Student: The target is a DinB family protein from Bacillaceae, possibly just one domain: MENVINGLNHWIQSLPKEYNSMSETEISDRPSPSKWSKKEIVGHLCDSAINNIERFVKIQYAEQPYVIQSYNQEQWVVVQNYQERPLDEILTLFQILNKQIKYIIMNIPAEK

The starting binder is an antibody Fv: VH: QVQLVQSGAEVKKPGSSVKVSCKASGYTFTYYAMHWVRQAPGQGLEWIGYINLLFDITEYNQKFKDKATITADESTNTAYMELSSLRSEDTAVYYCARFDYALDYWGQGTLVTVSS VL: DIQMTQSPSTLSASVGDRVTITCSASSSVKEVHWYQQKPGKAPKLLIYTTSKLQSGVPARFSGSGSGTEFTLTISSLQPDDFATYYCHQDDKLPWTFGQGTKVEVK

Structure prediction before any mutation:
């Protein structure tokens, strides 16, 4: 529990420093046609956080056993179009979603 | 216990290259950026660059862009910095350091001596 | 590049003294971090995010400041505190350190 919380605190605070130090050209550059830009990578992490929030909430009230569903990561990034969005909006979303995950995790009963 | 262990001292001739390693233990390697900082004899600290594998970031101080190449190997929890076209002014102690809000854990340093 | 200028460059002090080191940035930075370095050793993080004490660092160390002016204070100097101190900004690339302040025996 403490290790997970420390990891979330690290990302919430440290990742924006790394992203804000790069130029728009650097964050938007796709290394190849098959790879996401740095902007799309942090966008993907927003998508991952959204799906984890849903999972963490549902596992607390779902009948046993709860079946964890995967999602189409590539299609989510395509539909979300992070490449055309302002970096500061994506970073704000990232921080808020991960703060919410932290809140949910801290309130999960210990027996789970 | 977070620990960064660097490769041993190197003596190199001008024009050659060197690759310094930094093996990490005690934490999830890919979650944190690894930075490289140098200190020439009797001088202060100078930031070289960093790598963050999870977010596919490699950034350099422009001063070192054509000098240093920073890489990492997730399977061995090891970061690397290669210095090319060595000159006498590249003589320094080179540190790796983990980034968590700040540079919270440092390797012991690797002395690279370039002499002709 | 943001230049970080420390004052003084060298400071002579006695055990028990209150020591203040300043760090001036050439333009506004969000925060600074402070490191202690003893000869032959790697730097050690003391203060992060301007004022937060790293785990295991004695409470006699404190930090403050904002904008372009930051300070590190040692409330009562101990024998273990004779060392060189560096401020560091990681707000704007390239990330830069101050030139260092050596605290030595008077």
């Amino acid at each position: 529990m403490e290790n997970v919380i420390n990891g979330l605190n690290h990302w919430i605070q440290s990742l924006p420093k790394e992203y804000n130090s790069m130029s728009e050209t650097e964050i938007s550059d796709r290394p190849s046609p098959s790879k996401w830009s740095k902007k799309e990578i942090v966008g993907h992490l927003c998508d991952s956080a959204i799906n984890n929030i849903e999972r963490f909430v549902k596992i607390q009230y779902a009948e046993q056993p709860y079946v964890i569903q995967s999602y189409n990561q590539e299609q989510w990034v395509v539909v979300q179009n992070y490449q055309e969005r302002p970096l500061d909006e994506i970073l704000t979303l990232f921080q808020i979603l991960n703060k919410q995950i932290k809140y949910i995790i801290m309130n999960i009963p210990a027996e789970k | 216990q977070v620990q960064l262990v660097q490769s041993g001292a190197e003596v190199k001739k001008p024009g050659s290259s060197v690759k310094v390693s930094c093996k990490a233990s005690g934490y999830t390697f890919t979650y944190y950026a690894m930075h490289w900082v140098r200190q020439a004899p009797g001088q202060g600290l100078e930031w070289i660059g960093y790598i963050n594998l999870l977010f596919d970031i490699t950034e350099y101080n422009q001063k070192f862009k054509d000098k240093a190449t920073i890489t990492a190997d997730e399977s061995t929890n090891t970061a690397y910095m290669e210095l090319s076209s060595l000159r006498s002014e590249d003589t320094a102690v080179y540190y790796c350091a983990r980034f968590d809000y700040a540079l919270d854990y440092w390797g012991q340093g690797t002395l690279v001596t370039v002499s002709s | 590049d943001i230049q970080m200028t420390q004052s003084p460059s060298t400071l002579s002090a006695s055990v028990g003294d209150r020591v203040t080191i300043t760090c001036s940035a050439s333009s506004s930075v969000k925060e600074v971090h402070w490191y202690q370095q003893k000869p032959g050793k790697a730097p050690k993080l003391l203060i992060y995010t301007t004022s937060k004490l790293q785990s295991g660092v004695p409470a006699r160390f404190s930090g403050s400041g904002s904008g372009t002016e930051f300070t590190l204070t040692i409330s009562s100097l101990q024998p273990d505190d004779f060392a060189t101190y560096y401020c560091h900004q990681d707000d704007k690339l390239p990330w830069t350190f101050g030139q260092g302040t050596k605290v030595e025996v008077k």

Where do they meet?

Tutor: On a largely helical surface. Target Trp11, Leu15, Tyr19, Met22, Ile41 and Leu45 offer hydrophobic packing, beside polar His10, Ser14, Lys17 and Glu18. Every structure and binding verdict here is computed, not measured. H: and L: mark the antibody's heavy and light chains, each numbered sequentially; unprefixed residues are the target's. Each trial is compared with the template, the best design so far.

Student: How does H:p.Leu54Ile stack up against the template?

Tutor: Behind it, by prediction. H:Leu54, in CDR-H2, packs against Trp11, while the variant has no reliable pose. Isoleucine is similarly hydrophobic, so shape may matter, but the contacts don't explain the loss.

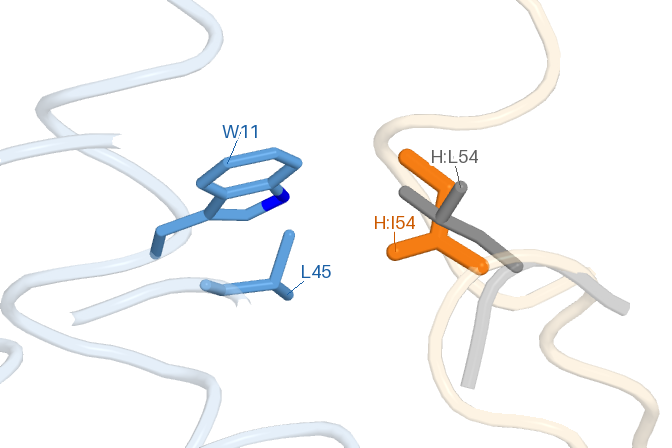
H:p.Leu54Ile near target Trp11 and Leu45, with the old side chain gray, the new orange and target residues blue. Each close-up shows one of several predicted models, with close polar atoms joined by dashes; the description keeps to bonds found in a majority of the models.

Student: Which direction does binding move with L:p.Asp90Phe/L:p.Leu93Arg?

Tutor: Downward, in the model. In CDR-L3, L:Asp90 forms a salt bridge with Lys17 and L:Leu93 rests on Ser21. The new contacts are uncertain, but trading a negative charge for a positive one near a lysine plausibly hurts.

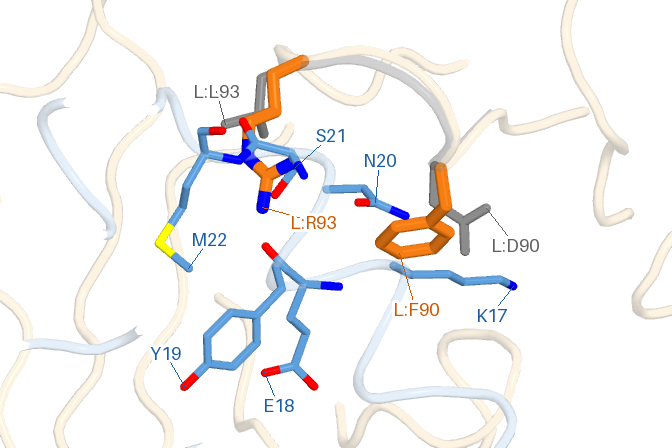
L:p.Asp90Phe/L:p.Leu93Arg overlaid on the template's pose, near target Lys17 and Ser21.

Student: Would H:p.Tyr31His/H:p.Ile57Pro hurt how the binder sticks?

Tutor: Yes, it's predicted to hurt, with no dependable pose. H:Tyr31, in CDR-H1, lies against Trp11 and makes backbone hydrogen bonds to His10 and Trp11. H:Ile57 touches Tyr19, Met22 and Lys38. Histidine offers less surface and proline constrains the backbone; either could be responsible.

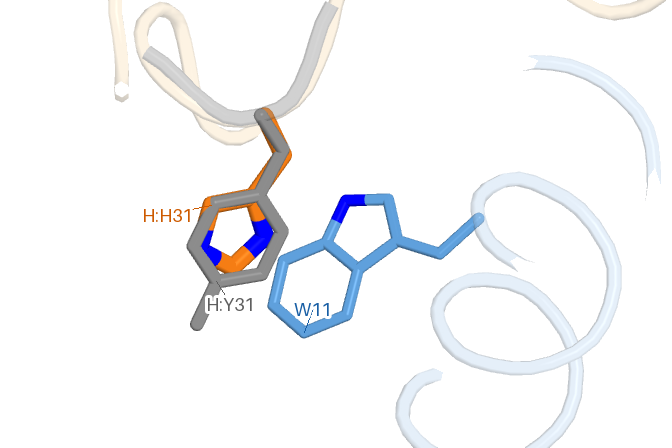
H:p.Tyr31His overlaid on the template's pose, beside target Trp11.

Student: If H:p.Tyr31Leu/H:p.Tyr101Phe were made, would binding suffer?

Tutor: Yes, predicted binding suffers, and the placement becomes uncertain. H:Tyr31 loses the ring that meets Trp11. H:Tyr101, in CDR-H3, packs on Gln13 and makes backbone hydrogen bonds to Ser14 and Lys17; phenylalanine removes only its hydroxyl. The effects can't be separated.

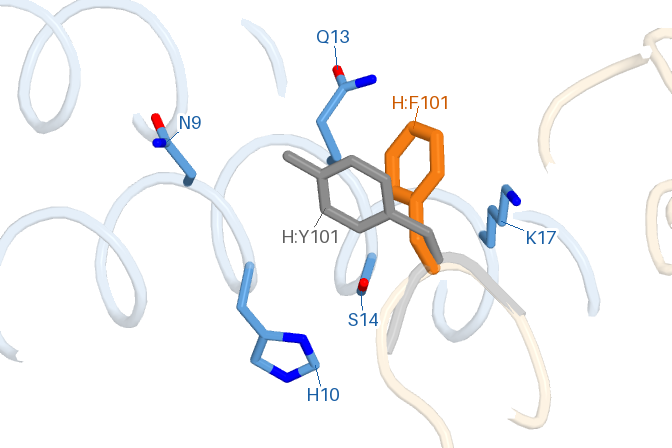
H:p.Tyr101Phe overlaid on the template's pose, near target Gln13, Ser14 and Lys17.

Student: What would you anticipate from H:p.Asn52Tyr/H:p.Glu59Asp?

Tutor: A predicted decline. H:Asn52 hydrogen-bonds to Glu18, and H:Glu59 touches Met22 near the like-charged Glu26. No trustworthy pose emerges, but tyrosine may be too bulky for that bond, and aspartate shortens the reach while keeping the charge.

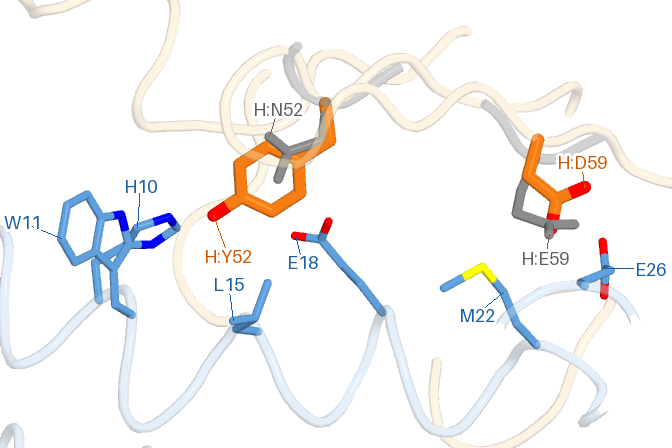
H:p.Asn52Tyr/H:p.Glu59Asp overlaid on the template's pose, near target Glu18, Met22 and Glu26.

Student: How does H:p.Phe55Tyr/H:p.Phe99Trp compare with the template?

Tutor: It's predicted to trail, without a settled pose. H:Phe55 nestles among Leu15, Tyr19, Ile41 and Leu45, where burying a hydroxyl could be costly. H:Phe99 lies against Ser14 and Lys17 and gains a larger ring. This pair isolates neither substitution.

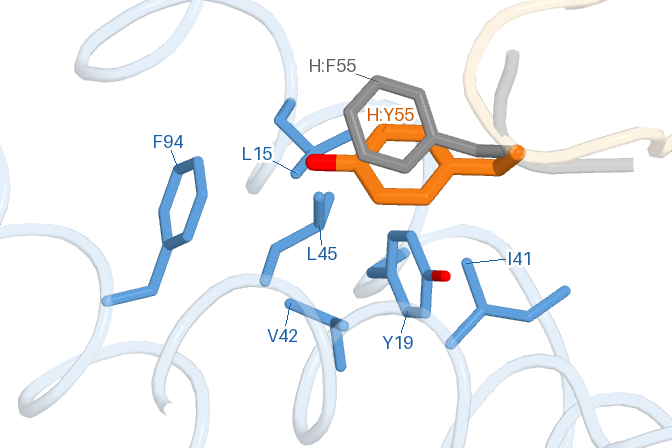
H:p.Phe55Tyr overlaid on the template's pose, among target Leu15, Tyr19, Ile41 and Leu45.

Student: Which way does H:p.Ile57Arg/L:p.Asp90Glu take binding?

Tutor: Down, by prediction. Arginine puts a positive charge where H:Ile57 touches Lys38, and glutamate lengthens the acid paired with Lys17. Repulsion or a misaligned salt bridge is plausible, though the variant can't be placed with confidence.

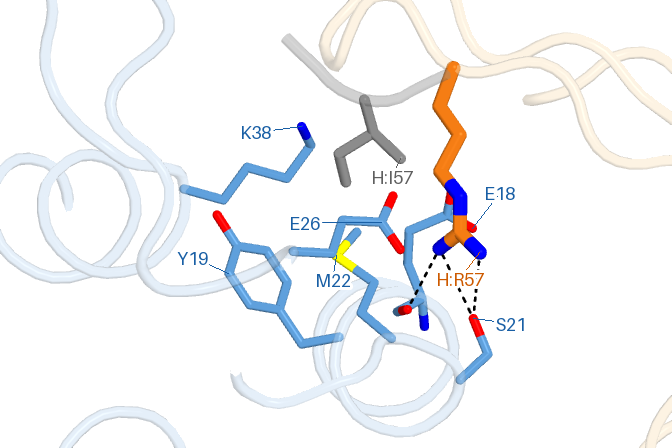
H:p.Ile57Arg near target Tyr19, Met22 and Lys38.

Student: Would H:p.Tyr31Phe alone hurt?

Tutor: Yes, the model says so, and gives no firm pose. Phenylalanine keeps a ring for Trp11, and backbone hydrogen bonds shouldn't need the hydroxyl, so the contacts leave this unexplained.

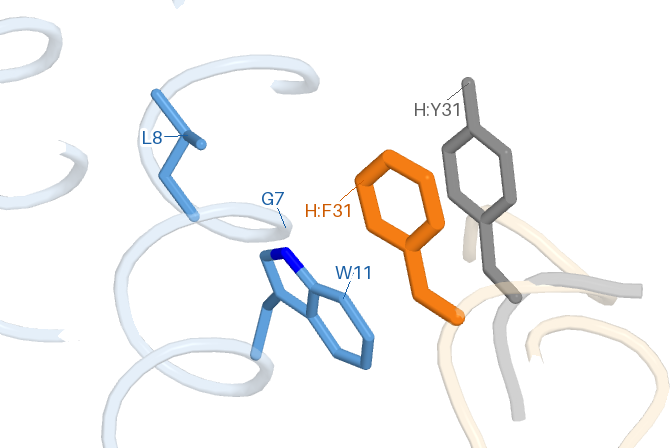
H:p.Tyr31Phe beside target Gly7, Leu8 and Trp11.

Student: Would binding suffer with H:p.Leu54Val/H:p.Phe99Tyr?

Tutor: Yes, it's expected to. Valine shortens the side chain against Trp11, and tyrosine adds a hydroxyl to the ring against Ser14 and Lys17. With the pose unresolved, neither can be singled out.

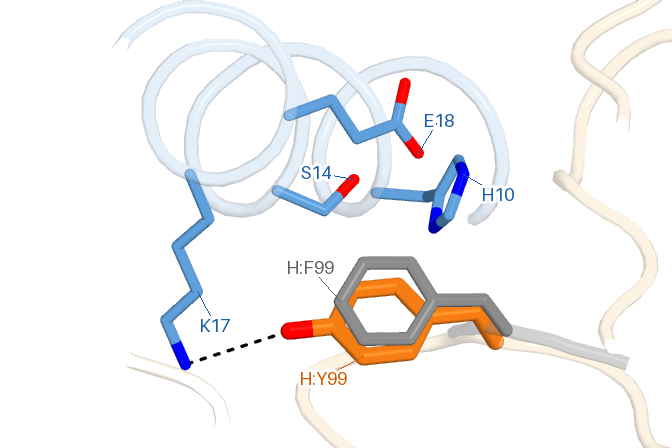
H:p.Phe99Tyr near target Ser14, Lys17 and Glu18.

Student: What outcome would you expect from H:p.Asp100Glu?

Tutor: A computed decline. H:Asp100, in CDR-H3, packs against His10 and hydrogen-bonds to it. Glutamate yields no reliable pose; since the charge is unchanged, its extra methylene may misplace the carboxylate.

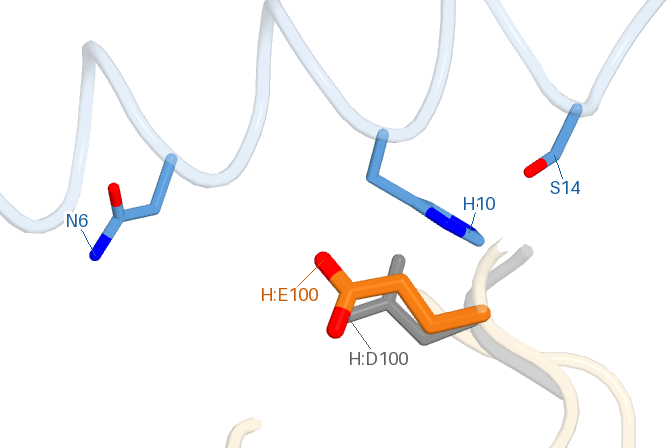
H:p.Asp100Glu near target Asn6, His10 and Ser14.

Student: How does H:p.Leu54Val/L:p.Lys92Leu stack up?

Tutor: Ahead, by prediction, so both substitutions enter the template. H:Val54 still packs against Trp11, while H:Tyr31 loses its packing there. Light-chain position 92 has no steady target contact before or after. The contacts don't explain the gain, and valine also appeared in a losing pair, so neither substitution earns the credit alone.

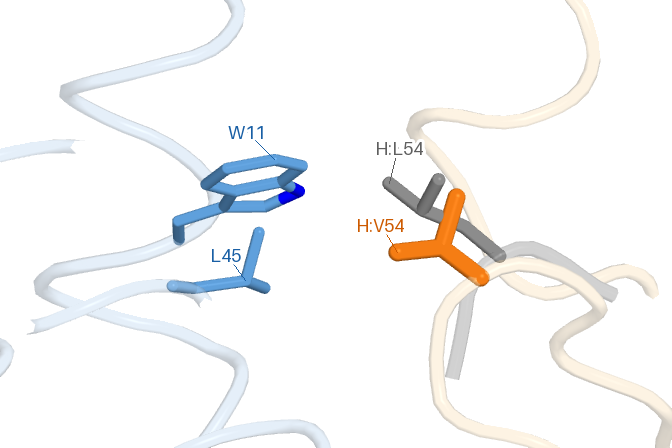
H:p.Leu54Val near target Trp11 and Leu45.

Student: Which direction does binding move with H:p.Tyr31Phe/H:p.Phe55Val?

Tutor: Upward, in the model, and both are carried forward. H:Phe31 keeps the Gly7 contact and the backbone bonds, and restores packing on Trp11. In the outgoing template, H:Phe55 touches Trp11, Leu15, Tyr19, Val42, Leu45 and Phe94; H:Val55 touches Leu15, Tyr19 and Ile41. Elsewhere, H:Tyr50 gains a hydrogen bond to Glu18, and L:Leu93 a backbone-to-backbone one with Ser21.

Perhaps the smaller side chain lets the loops settle differently. H:p.Tyr31Phe fared worse alone on the starting design, so context seems to matter, though valine's contribution isn't isolated.

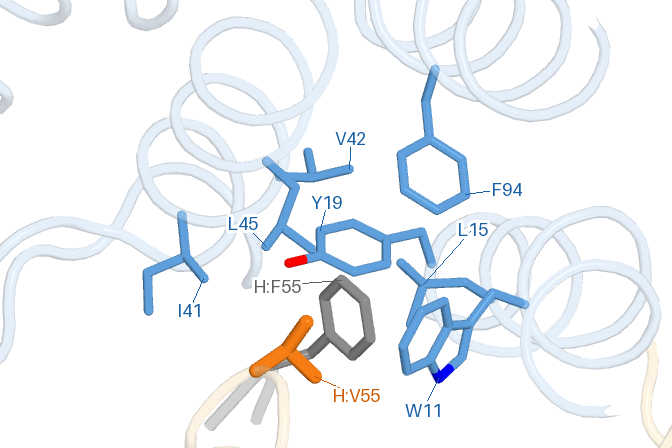
H:p.Phe55Val among target Trp11, Leu15, Tyr19, Ile41 and Leu45.

Student: Would L:p.Asp90Glu/L:p.Asp91Asn hurt binding?

Tutor: Yes, it's predicted to hurt badly, leaving no credible pose. L:Asp90 pairs with Lys17, whereas L:Asp91 only grazes Asn20 and Ser21. Every variant replacing L:Asp90 has lost, which suggests its length and charge suit that lysine, but each carries a second substitution, here one that removes a negative charge.

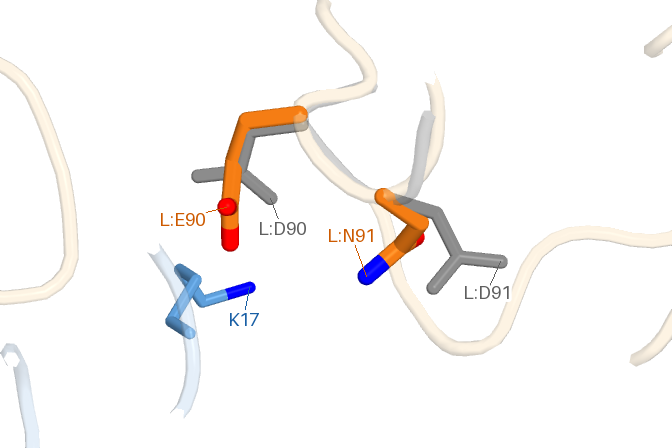
L:p.Asp90Glu/L:p.Asp91Asn overlaid on the template's pose, near target Lys17.

Student: If H:p.Tyr32Arg were made, would binding suffer?

Tutor: Yes, severely, by prediction. H:Tyr32, in CDR-H1, packs against His10. The arginine variant has no convincing placement; a flexible, charged side chain is probably a poor stand-in for tyrosine against that ring.

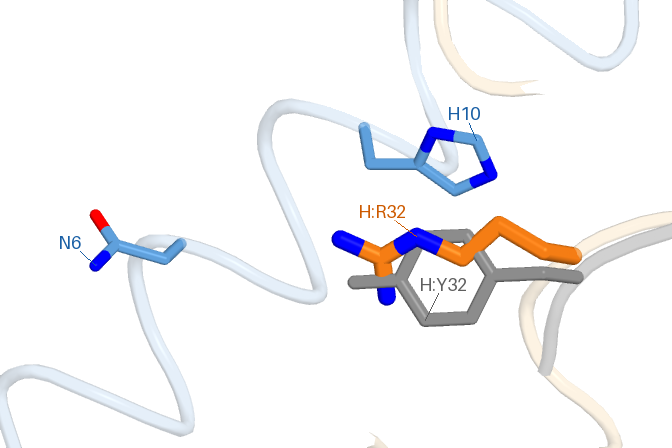
H:p.Tyr32Arg near target Asn6 and His10.

Student: What would you anticipate from H:p.Asp100Glu on the current template?

Tutor: A large predicted decline. H:Asp100 now hydrogen-bonds to both His10 and Ser14, and glutamate again gives no dependable pose. Losing alone in both backgrounds suggests that the side chain's reach matters.

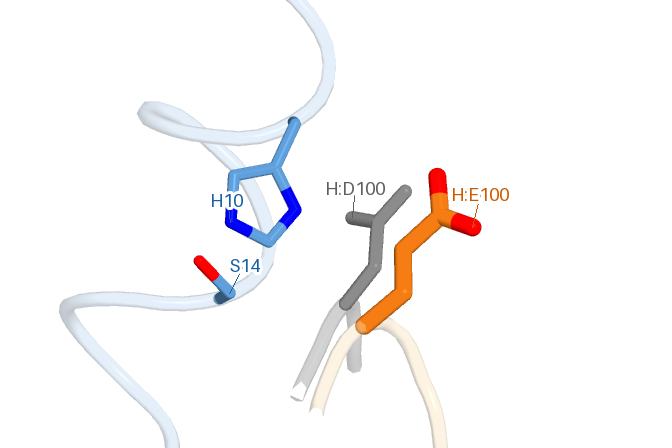
H:p.Asp100Glu beside target His10 and Ser14.

Student: How does H:p.Tyr32Phe/H:p.Asp100Leu fare against the template?

Tutor: Far behind in the model, with its pose in doubt. Both positions meet His10. Leucine's side chain can't make aspartate's hydrogen bonds, a likely cost, though the missing tyrosine hydroxyl could also contribute.

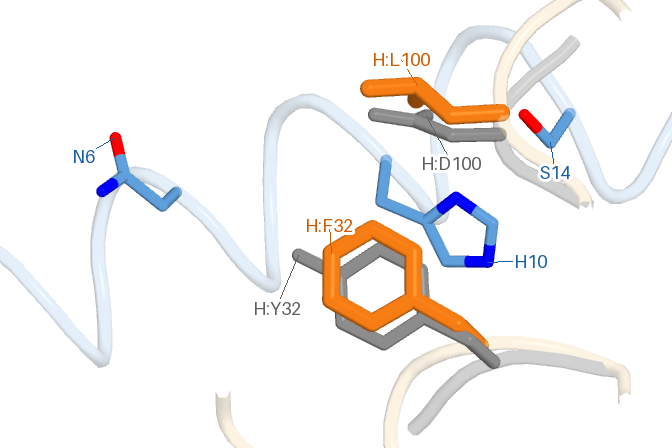
H:p.Tyr32Phe/H:p.Asp100Leu near target Asn6, His10 and Ser14.

Student: Which way does binding move with H:p.Phe99Trp?

Tutor: Upward, by prediction, and it joins the template. H:Trp99 packs against Ser14, Lys17 and Glu18, just as the phenylalanine does, and H:Asn52 gains packing on Glu18. The broader ring may cover the aliphatic parts of that lysine and glutamate better. Its earlier loss alongside H:p.Phe55Tyr could reflect that partner or the different background.

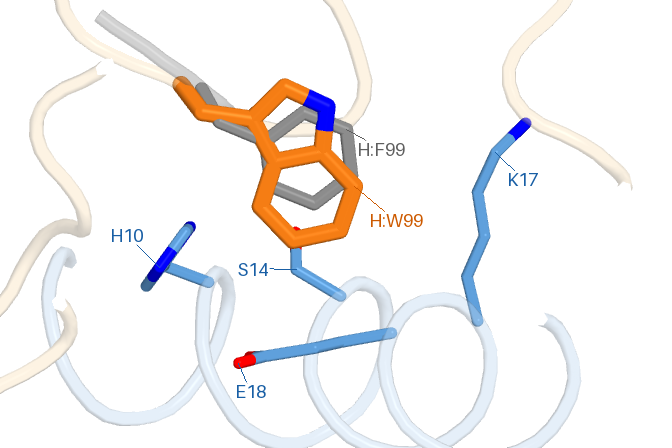
H:p.Phe99Trp near target His10, Ser14, Lys17 and Glu18.

Student: Which design is best overall?

Tutor: The one carrying H:p.Tyr31Phe/H:p.Leu54Val/H:p.Phe55Val/H:p.Phe99Trp/L:p.Lys92Leu: VH: QVQLVQSGAEVKKPGSSVKVSCKASGYTFTFYAMHWVRQAPGQGLEWIGYINLVVDITEYNQKFKDKATITADESTNTAYMELSSLRSEDTAVYYCARWDYALDYWGQGTLVTVSS VL: DIQMTQSPSTLSASVGDRVTITCSASSSVKEVHWYQQKPGKAPKLLIYTTSKLQSGVPARFSGSGSGTEFTLTISSLQPDDFATYYCHQDDLLPWTFGQGTKVEVK

Its predicted binding is far better than the starting design's, though the modelled interface is only moderately confident.

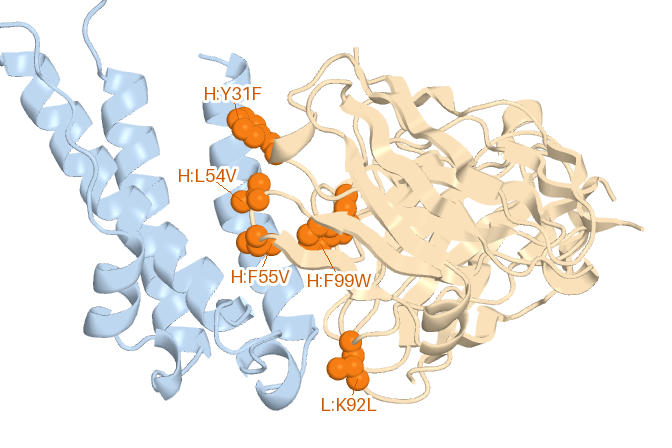
The whole final complex, target pale blue and binder pale orange, with side chains that differ from the start as orange spheres.

Student: So what does this target want from a binder?

Tutor: The predictions favor hydrophobic cover beside closely fitted polar contacts. Trp11 takes an aromatic ring from H:Phe31 and an aliphatic side chain from H:Val54. H:Val55 meets Leu15, Tyr19 and Ile41, while H:Ile57 covers Tyr19, Met22 and Lys38. Phe31 and both valines arrived in paired substitutions, so they are supported only in combination. The clearest single gain is the large ring of H:Trp99 over Ser14, Lys17 and Glu18.

On the polar side, the models favor H:Tyr32 and the short acid H:Asp100 at His10, hydrogen bonds from H:Tyr50 and H:Asn52 to Glu18, and the acids L:Glu31 and L:Asp90 at Lys17. H:Glu59 pairs with Lys38, H:Tyr101 lies along Gln13, Ser14 and Lys17, and L:Leu93 holds Ser21.

They disfavor lengthening H:Asp100 or putting arginine in place of H:Tyr32. Less certainly, since the evidence comes from pairs, they advise against replacing L:Asp90, adding positive charge near the target's lysines, or pushing a hydroxyl into the patch around Leu15.